The target is a J domain-containing protein from Erythrobacteraceae.

Target sequence: MGRWPWEPAMSTREQALFRARRLLGVEARASRAEIIAAHRRLVAMVHPDKGGTNSQVHEANSARDLLLAELPAGVE

Starting nanobody, numbered sequentially along the chain: QVQLVESGGGLVQAGGSLRLSCAASGRTESIQLLGWFRQAQGKEREFVATILLLLGVKYYTNSVKGRFTISRDDATNTVYLQMNSLKPEDTAIYYCAAPIRLRPGSPYDPELYDYWGQGTQVTVSS

The two are predicted to dock like this:
């Protein structure tokens, strides 16, 4: 019996959350306010007026929405 | 916390190429942006290129556009600067840097970067 086979792989949802947190630069315990502020800072850099694209803005918005939906009720 | 280590510098003739690497280690999961700055003797540190890591948005100073390419290897925490058509005025110490968080002016202003590597010398001879 080897000890490696039961180390769990990250689920698709866990991978999406990890990517969204890294994209916005927030920790797993980030509050709603921190997520919103991090998103605003990122969009300010990637807005088409600053050299980004609408697709990149949409990706940033999707990361924000995912992280806000993951928050427990009442977390601020 | 985050350590940045540059490599790949050296002596090259004008028109030549070099590839710089920046390896990030430590608590890197919140790093959104990695960039390259350079400092020529007697001058202030100036912006060269930076990349938003996951979105892949790239920023370059005008004098290097079309000659330098910043990129990231998704399999490692390494960012590259491919420098082609090198000129003597590209001679400098090149630094890799990252901010703790984004702030207005983040890609361009060295004062907004918090983590810095030791630097790697690039010398372009004619």
């Amino acid at each position: 019996m080897g000890r490696w086979p039961w180390e769990p792989a990250m689920s698709t949802r866990e991978q999406a959350l990890f990517r969204a947190r890294r994209l916005l630069g927030v920790e797993a315990r980030a509050s709603r306010a921190e997520i919103i502020a991090a998103h605003r800072r990122l969009v300010a850099m990637v807005h088409p007026d600053k050299g980004g694209t609408n697709s990149q803005v949409h990706e940033a918005n999707s990361a924000r929405d995912l992280l806000l939906a993951e928050l427990p009720a009442g977390v601020e | 916390q985050v350590q940045l280590v540059e490599s790949g510098g050296g002596l090259v003739q004008a028109g030549g190429s070099l590839r710089l690497s920046c390896a990030a280690s430590g608590r890197t999961e919140s790093i959104q942006l990695l960039g390259w700055f350079r400092q020529a003797q007697g001058k202030e540190r100036e912006f060269v290129a930076t990349i938003l890591l996951l979105l892949g948005v790239k920023y370059y100073t005008n004098s290097v556009k079309g000659r330098f390419t910043i990129s990231r290897d998704d399999a490692t925490n390494t960012v590259y600067l491919q420098m082609n058509s090198l000129k003597p005025e590209d001679t400098a110490i090149y630094y890799c840097a990252a901010p703790i968080r984004l702030r207005p002016g983040s890609p361009y202003d060295p004062e907004l970067y918090d983590y810095w590597g030791q630097g790697t010398q690039v010398t372009v001879s004619s």

Every structure and every effect on binding described here comes from computation, not experiment.

## Candidate 1

Q: What does Leu54Asp/Leu55Ala do to the starting nanobody, our first template?

A: It is predicted to destabilize the complex greatly. In the template's CDR2, Leu54 lies against the target's Arg22 and Leu23, and Leu55 against its Leu23, Leu42 and Glu59. The candidate has no reliable pose, but lost hydrophobic cover is a plausible cause.

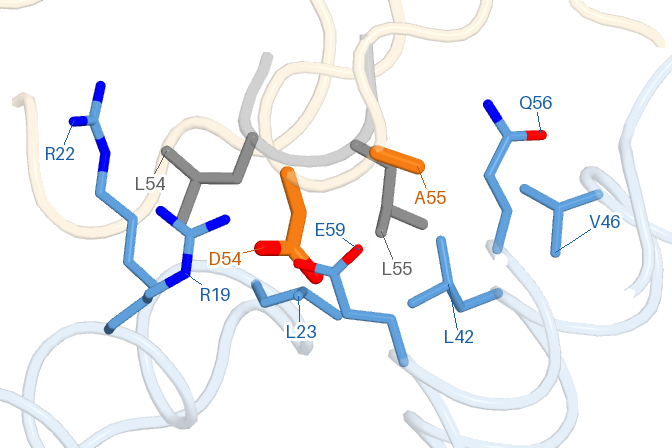
Leu54Asp/Leu55Ala overlaid on the template's pose near target Arg22, Leu23 and Leu42, with old side chains gray, new ones orange and target residues blue. The close-ups each come from a single predicted structure, whose polar contacts are dashed; the description keeps to bonds found in a majority of the models.

## Candidate 2

Q: How does Thr28Ile/Arg101Gly/Leu102Met fare?

A: The model predicts a less stable complex, with no dependable pose. Thr28 has no steady contact to lose. In CDR3, Arg101 sits against the target's like-charged Arg41, while Leu102 hydrogen-bonds to Arg41 through its backbone and packs against target Arg41, Leu42 and Met45. Disturbing that fit may outweigh any relief from charge repulsion.

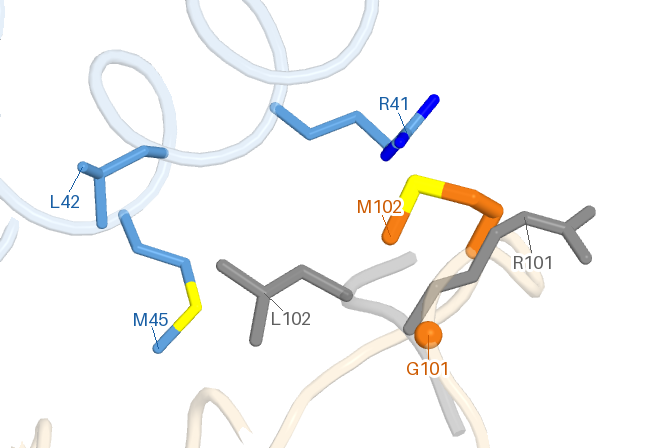
Arg101Gly/Leu102Met overlaid on the template's pose beside target Arg41, Leu42 and Met45.

## Candidate 3

Q: What comes of Leu54Glu/Val57Leu in CDR2?

A: Predicted stability is essentially unchanged. Glu54 keeps leucine's packing, adds salt bridges to the target's Arg19 and Arg22, and makes a backbone hydrogen bond to Arg19. Residue 57 moves from target Gln56 to Val46 and Gly52, and the binder's Leu33 loses target Met45. Gains and losses may cancel.

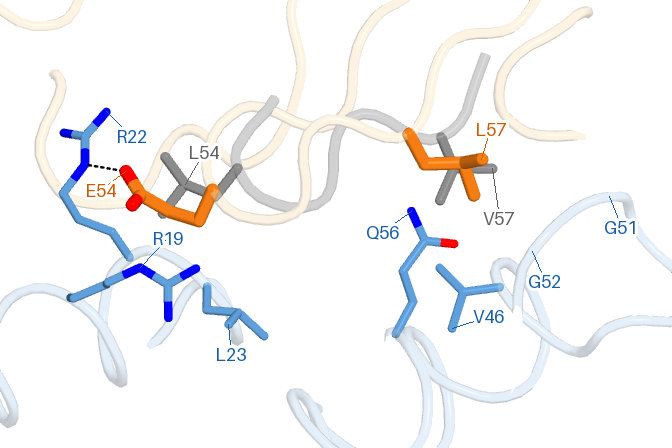
Leu54Glu/Val57Leu with target Arg19, Arg22, Val46 and Gln56.

## Candidate 4

Q: What about Leu52Pro/Val57Ala/Arg101Phe?

A: A large destabilization is predicted, and the pose is uncertain. In the template, Leu52 covers the target's Leu42 and Met45, Val57 meets its Gln56, and Arg101 its Arg41. Proline could distort CDR2 while giving up hydrophobic contact, though any of these swaps may contribute.

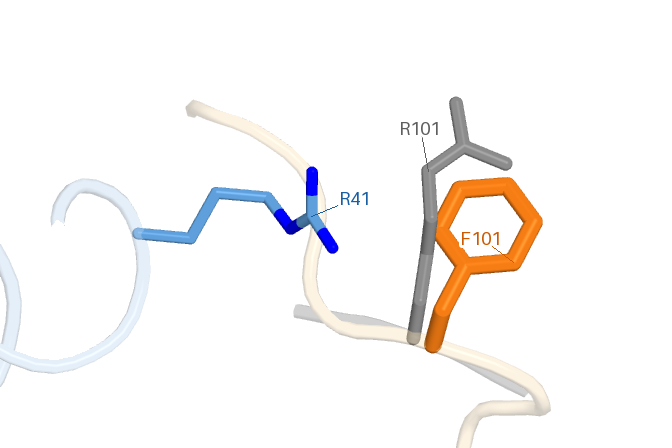
Arg101Phe overlaid on the template's pose next to target Arg41.

## Candidate 5

Q: Does Leu54Glu/Val57Ser shift the balance?

A: The complex is predicted to be about as stable as before. Glu54 again pairs with the target's Arg19 and Arg22. Ser57 replaces packing on target Gln56 with a hydrogen bond, and the binder's Leu55 now touches Gln56 too. These polar bonds may only repay the cost of shedding water.

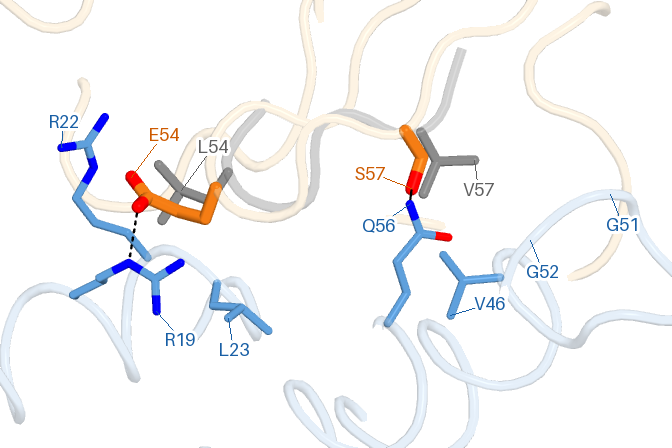
Leu54Glu/Val57Ser with target Arg19, Arg22 and Gln56.

## Candidate 6

Q: What happens with Glu29Asn/Leu52Met/Leu102Glu?

A: These swaps are predicted to destabilize the complex, and no clear pose emerges. Glu29 only grazes the target's Arg22, but Leu52 and Leu102 both rest on its Leu42 and Met45. Glutamate probably suits that greasy patch poorly, even with target Arg41 nearby.

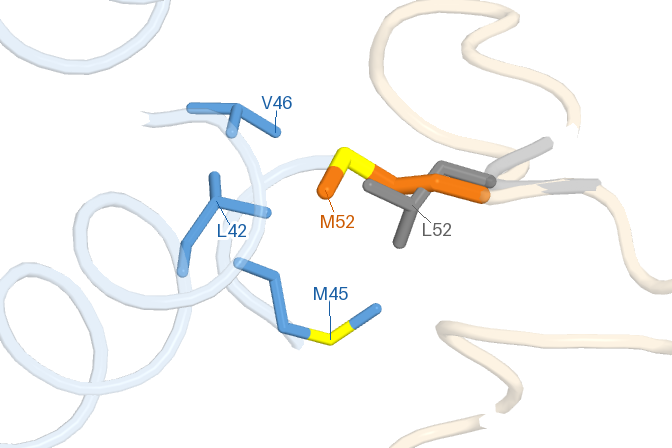
Leu52Met overlaid on the template's pose by target Leu42, Met45 and Val46.

## Candidate 7

Q: And Gln32Leu/Leu55Met/Ser106Arg, one swap in each CDR?

A: Predicted stability falls, and the pose is unresolved. The template's Gln32 hydrogen-bonds to the backbone of target Leu23 and Leu24, which a leucine side chain cannot do. Met55 may also fit differently against target Leu23 and Leu42, while Arg106 brings positive charge to a position that just brushes target Met45.

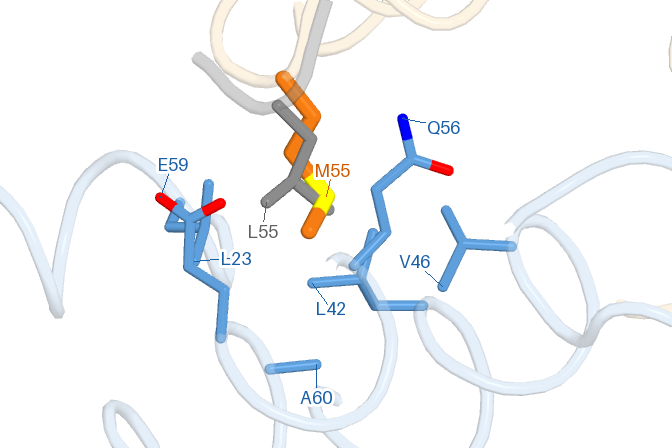
Leu55Met among target Leu23, Leu42, Gln56 and Glu59.

## Candidate 8

Q: What is the effect of Ile100Leu/Asp109Gly/Leu112Gln in CDR3?

A: The prediction is neutral. None of these positions touches the target steadily, before or after, which probably explains the tolerance.

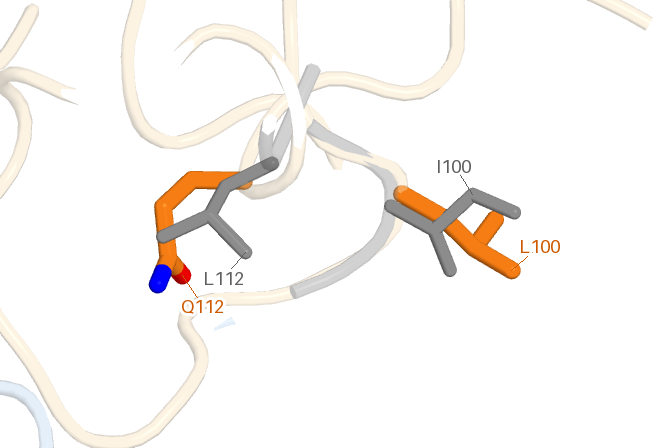
Ile100Leu/Leu112Gln, with no target residue close enough to draw.

## Candidate 9

Q: Where does Glu29Gly/Ser106Asp lead?

A: It leaves predicted stability about level. Residue 29 still skims the target's Arg22, residue 106 loses its faint contact with target Met45, and the binder's Pro104 settles against target Arg41. Both swapped positions appear peripheral.

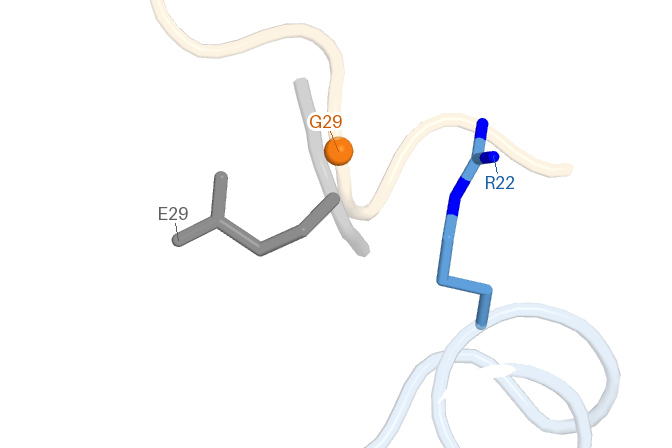
Glu29Gly near target Arg22.

## Candidate 10

Q: How does the complex respond to Leu54Asp/Tyr59Phe/Ser106Pro?

A: It is predicted to be far less stable, with no trustworthy pose. Tyr59 packs on the target's Met45 and hydrogen-bonds to its backbone, and phenylalanine lacks the hydroxyl for that bond. Asp54 may cover target Leu23 less well than leucine, and Pro106 could constrain CDR3. Their effects cannot be separated.

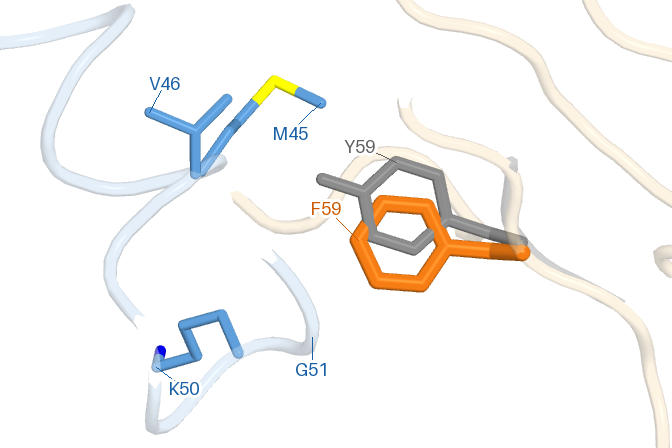
Tyr59Phe overlaid on the template's pose near target Met45, Val46 and Lys50.

## Candidate 11

Q: What follows from Val57Asn/Pro104Asp?

A: The pair is predicted to stabilize the complex. Asn57 hydrogen-bonds to the target's Gln56, where valine only packed. Position 104, previously without steady contact, now forms salt bridges with target Arg40 and Arg41. The pose shifts, and the binder's Leu55 leaves target Leu42 and Glu59. Complementing that basic patch plausibly helps, though neither swap is tested alone. This candidate becomes the template.

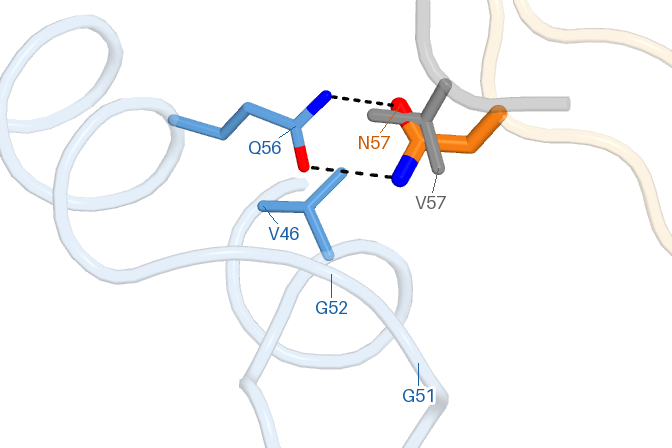
Val57Asn with target Val46, Gly52 and Gln56.

## Candidate 12

Q: What does Asn57Ala/Arg103Pro/Asp104Gly do to this template?

A: Little change in stability is predicted. The hydrogen bond to target Gln56 and the salt bridges to target Arg40 and Arg41 disappear, and Pro103 makes only glancing contact. However, the pose shifts, and the binder's Leu55 regains target Leu42 and Glu59 and adds a backbone hydrogen bond to Gln56. That may compensate, so the lost bonds look replaceable.

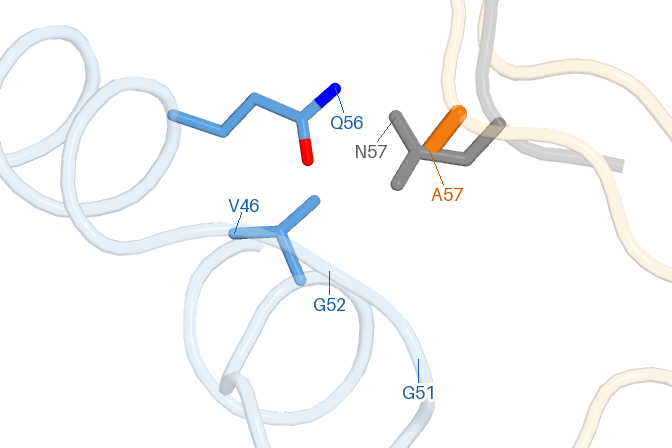
Asn57Ala with target Val46, Gly52 and Gln56.

## Candidate 13

Q: How do the aromatic swaps Leu52Tyr/Arg101Tyr perform?

A: They are predicted to destabilize the complex severely, and the binder cannot be placed with confidence. The template's Leu52 rests on target Met45, and its Arg101 lies near target Arg41. Bulky rings may crowd these sites, outweighing the removal of a like charge.

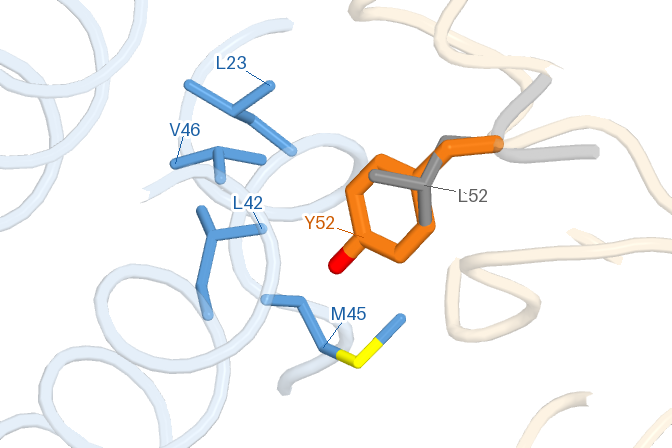
Leu52Tyr among target Leu23, Leu42, Met45 and Val46.

## Candidate 14

Q: What changes with Tyr59His/Arg103Lys?

A: Predicted stability holds roughly steady. His59 preserves the hydrogen bond to the target's Met45 backbone, while packing on its Lys50 instead of Met45. Lys103, like arginine, scarcely reaches target Arg41. The binder's Leu55 and Asn57 pick up contacts without net benefit. Keeping a hydrogen-bond donor at 59 may be what makes histidine acceptable.

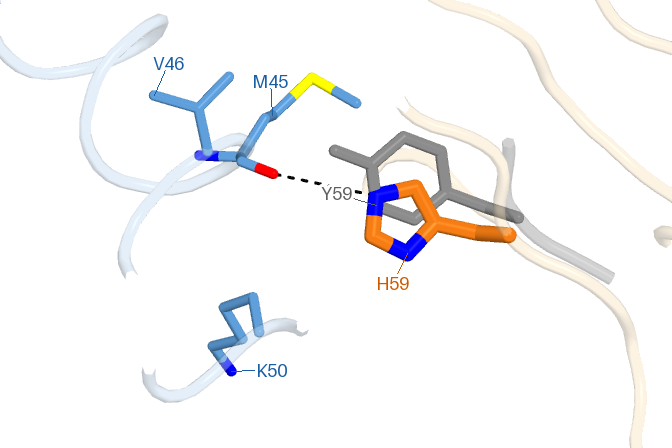
Tyr59His with target Met45, Val46 and Lys50.

## Candidate 15

Q: What is the result of Leu34Arg/Leu54Pro/Arg103Lys?

A: A more stable complex is predicted. Pro54 keeps leucine's contact with the target's Leu23 but leaves its Arg22, and the pose shifts. Position 34 still has no steady contact, and 103 stays marginal. The contacts do not explain the gain, although proline might stiffen CDR2 in a useful shape. All three swaps enter the template.

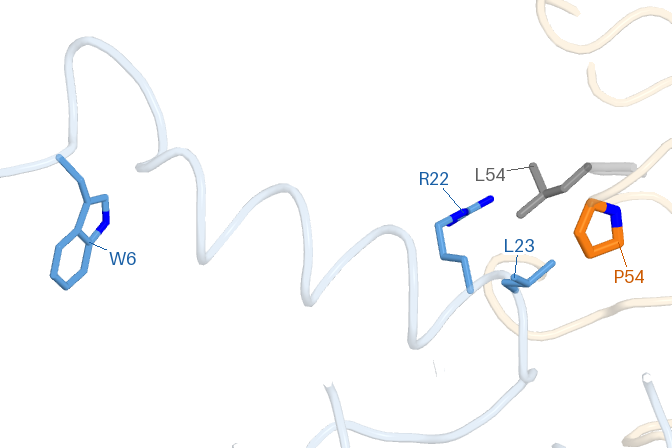
Leu54Pro with target Trp6, Arg22 and Leu23.

## Candidate 16

Q: How does Gln32Met/Pro54Val/Pro110Val compare?

A: It is predicted to destabilize the complex. Met32 still touches the target's Gly25 but loses the hydrogen bonds to the backbone of its Leu23 and Leu24, a likely cost. Val54 adds contact with target Arg22, and the binder's Leu55 recovers target Leu42 and Glu59, evidently without making up the difference. Position 110 stays off the interface.

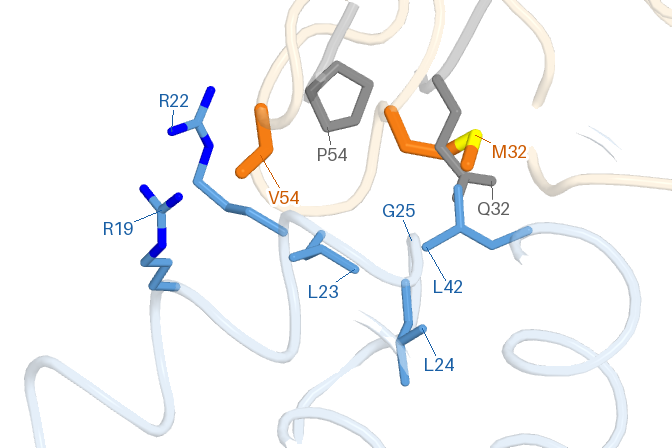
Gln32Met/Pro54Val with target Arg22, Leu23, Leu24 and Gly25.

## Candidate 17

Q: What does Leu52Ile/Pro54Tyr/Asp104Asn bring?

A: Predicted stability drops sharply. Ile52 keeps the target's Met45 but loses its Leu42, and neutral Asn104 gives up the salt bridges to target Arg40 and Arg41. Tyr54 gains a hydrogen bond to target Arg22. Elsewhere in the binder, Leu55 trades target Gln56 for Leu42, Val46 and Glu59, and Tyr59 stops packing on target Met45. Poorer hydrophobic fit and lost charge pairing may both contribute.

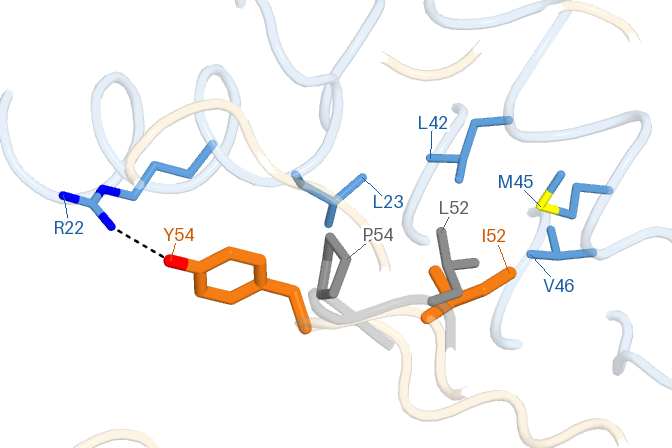
Leu52Ile/Pro54Tyr with target Arg22, Leu23, Leu42 and Met45.

## What the target wants

The best design is candidate 15, which carries Leu34Arg/Leu54Pro/Val57Asn/Arg103Lys/Pro104Asp. It is predicted to form a far more stable complex than the starting nanobody, with moderate confidence in the interface.

Final sequence: QVQLVESGGGLVQAGGSLRLSCAASGRTESIQLRGWFRQAQGKEREFVATILLPLGNKYYTNSVKGRFTISRDDATNTVYLQMNSLKPEDTAIYYCAAPIRLKDGSPYDPELYDYWGQGTQVTVSS

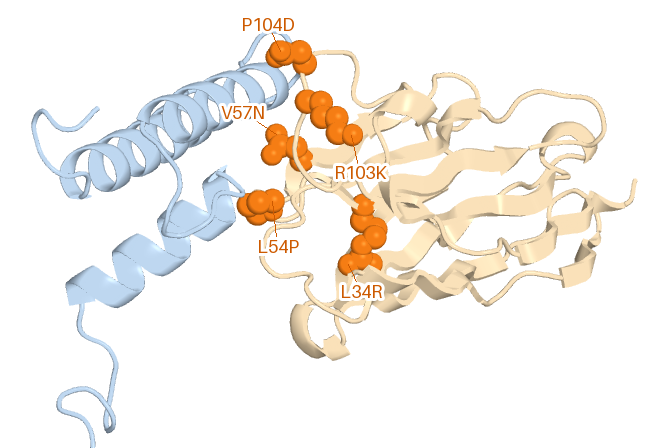
The final complex, with the target pale blue, the binder pale orange and side chains that differ from the start as orange spheres.

The predictions favor hydrophobic cover for the target's Leu42 and Met45, led by the binder's Leu52 and Leu102, with Leu33 and Pro107 also on Met45. Over the target's Leu23, they favor the binder's Pro54 and Leu55.

Around that core, they favor glutamine at binder position 32 and a donor such as tyrosine or histidine at 59, both bonding to the target's backbone. The best design also sets Asn57 against target Gln56 and Asp104 against target Arg40 and Arg41, although a shifted pose can manage without them.

Swaps always come in groups, so the cautions are tentative. The predictions disfavor replacing the leucines at binder positions 52, 55 and 102, putting nonpolar residues at 32 or phenylalanine at 59, and placing aspartate or tyrosine at 54. Every candidate replacing Arg101 also loses predicted stability, despite that residue's like-charged neighbor on the target. New salt bridges alone are no guarantee of a predicted gain, as Glu54 shows.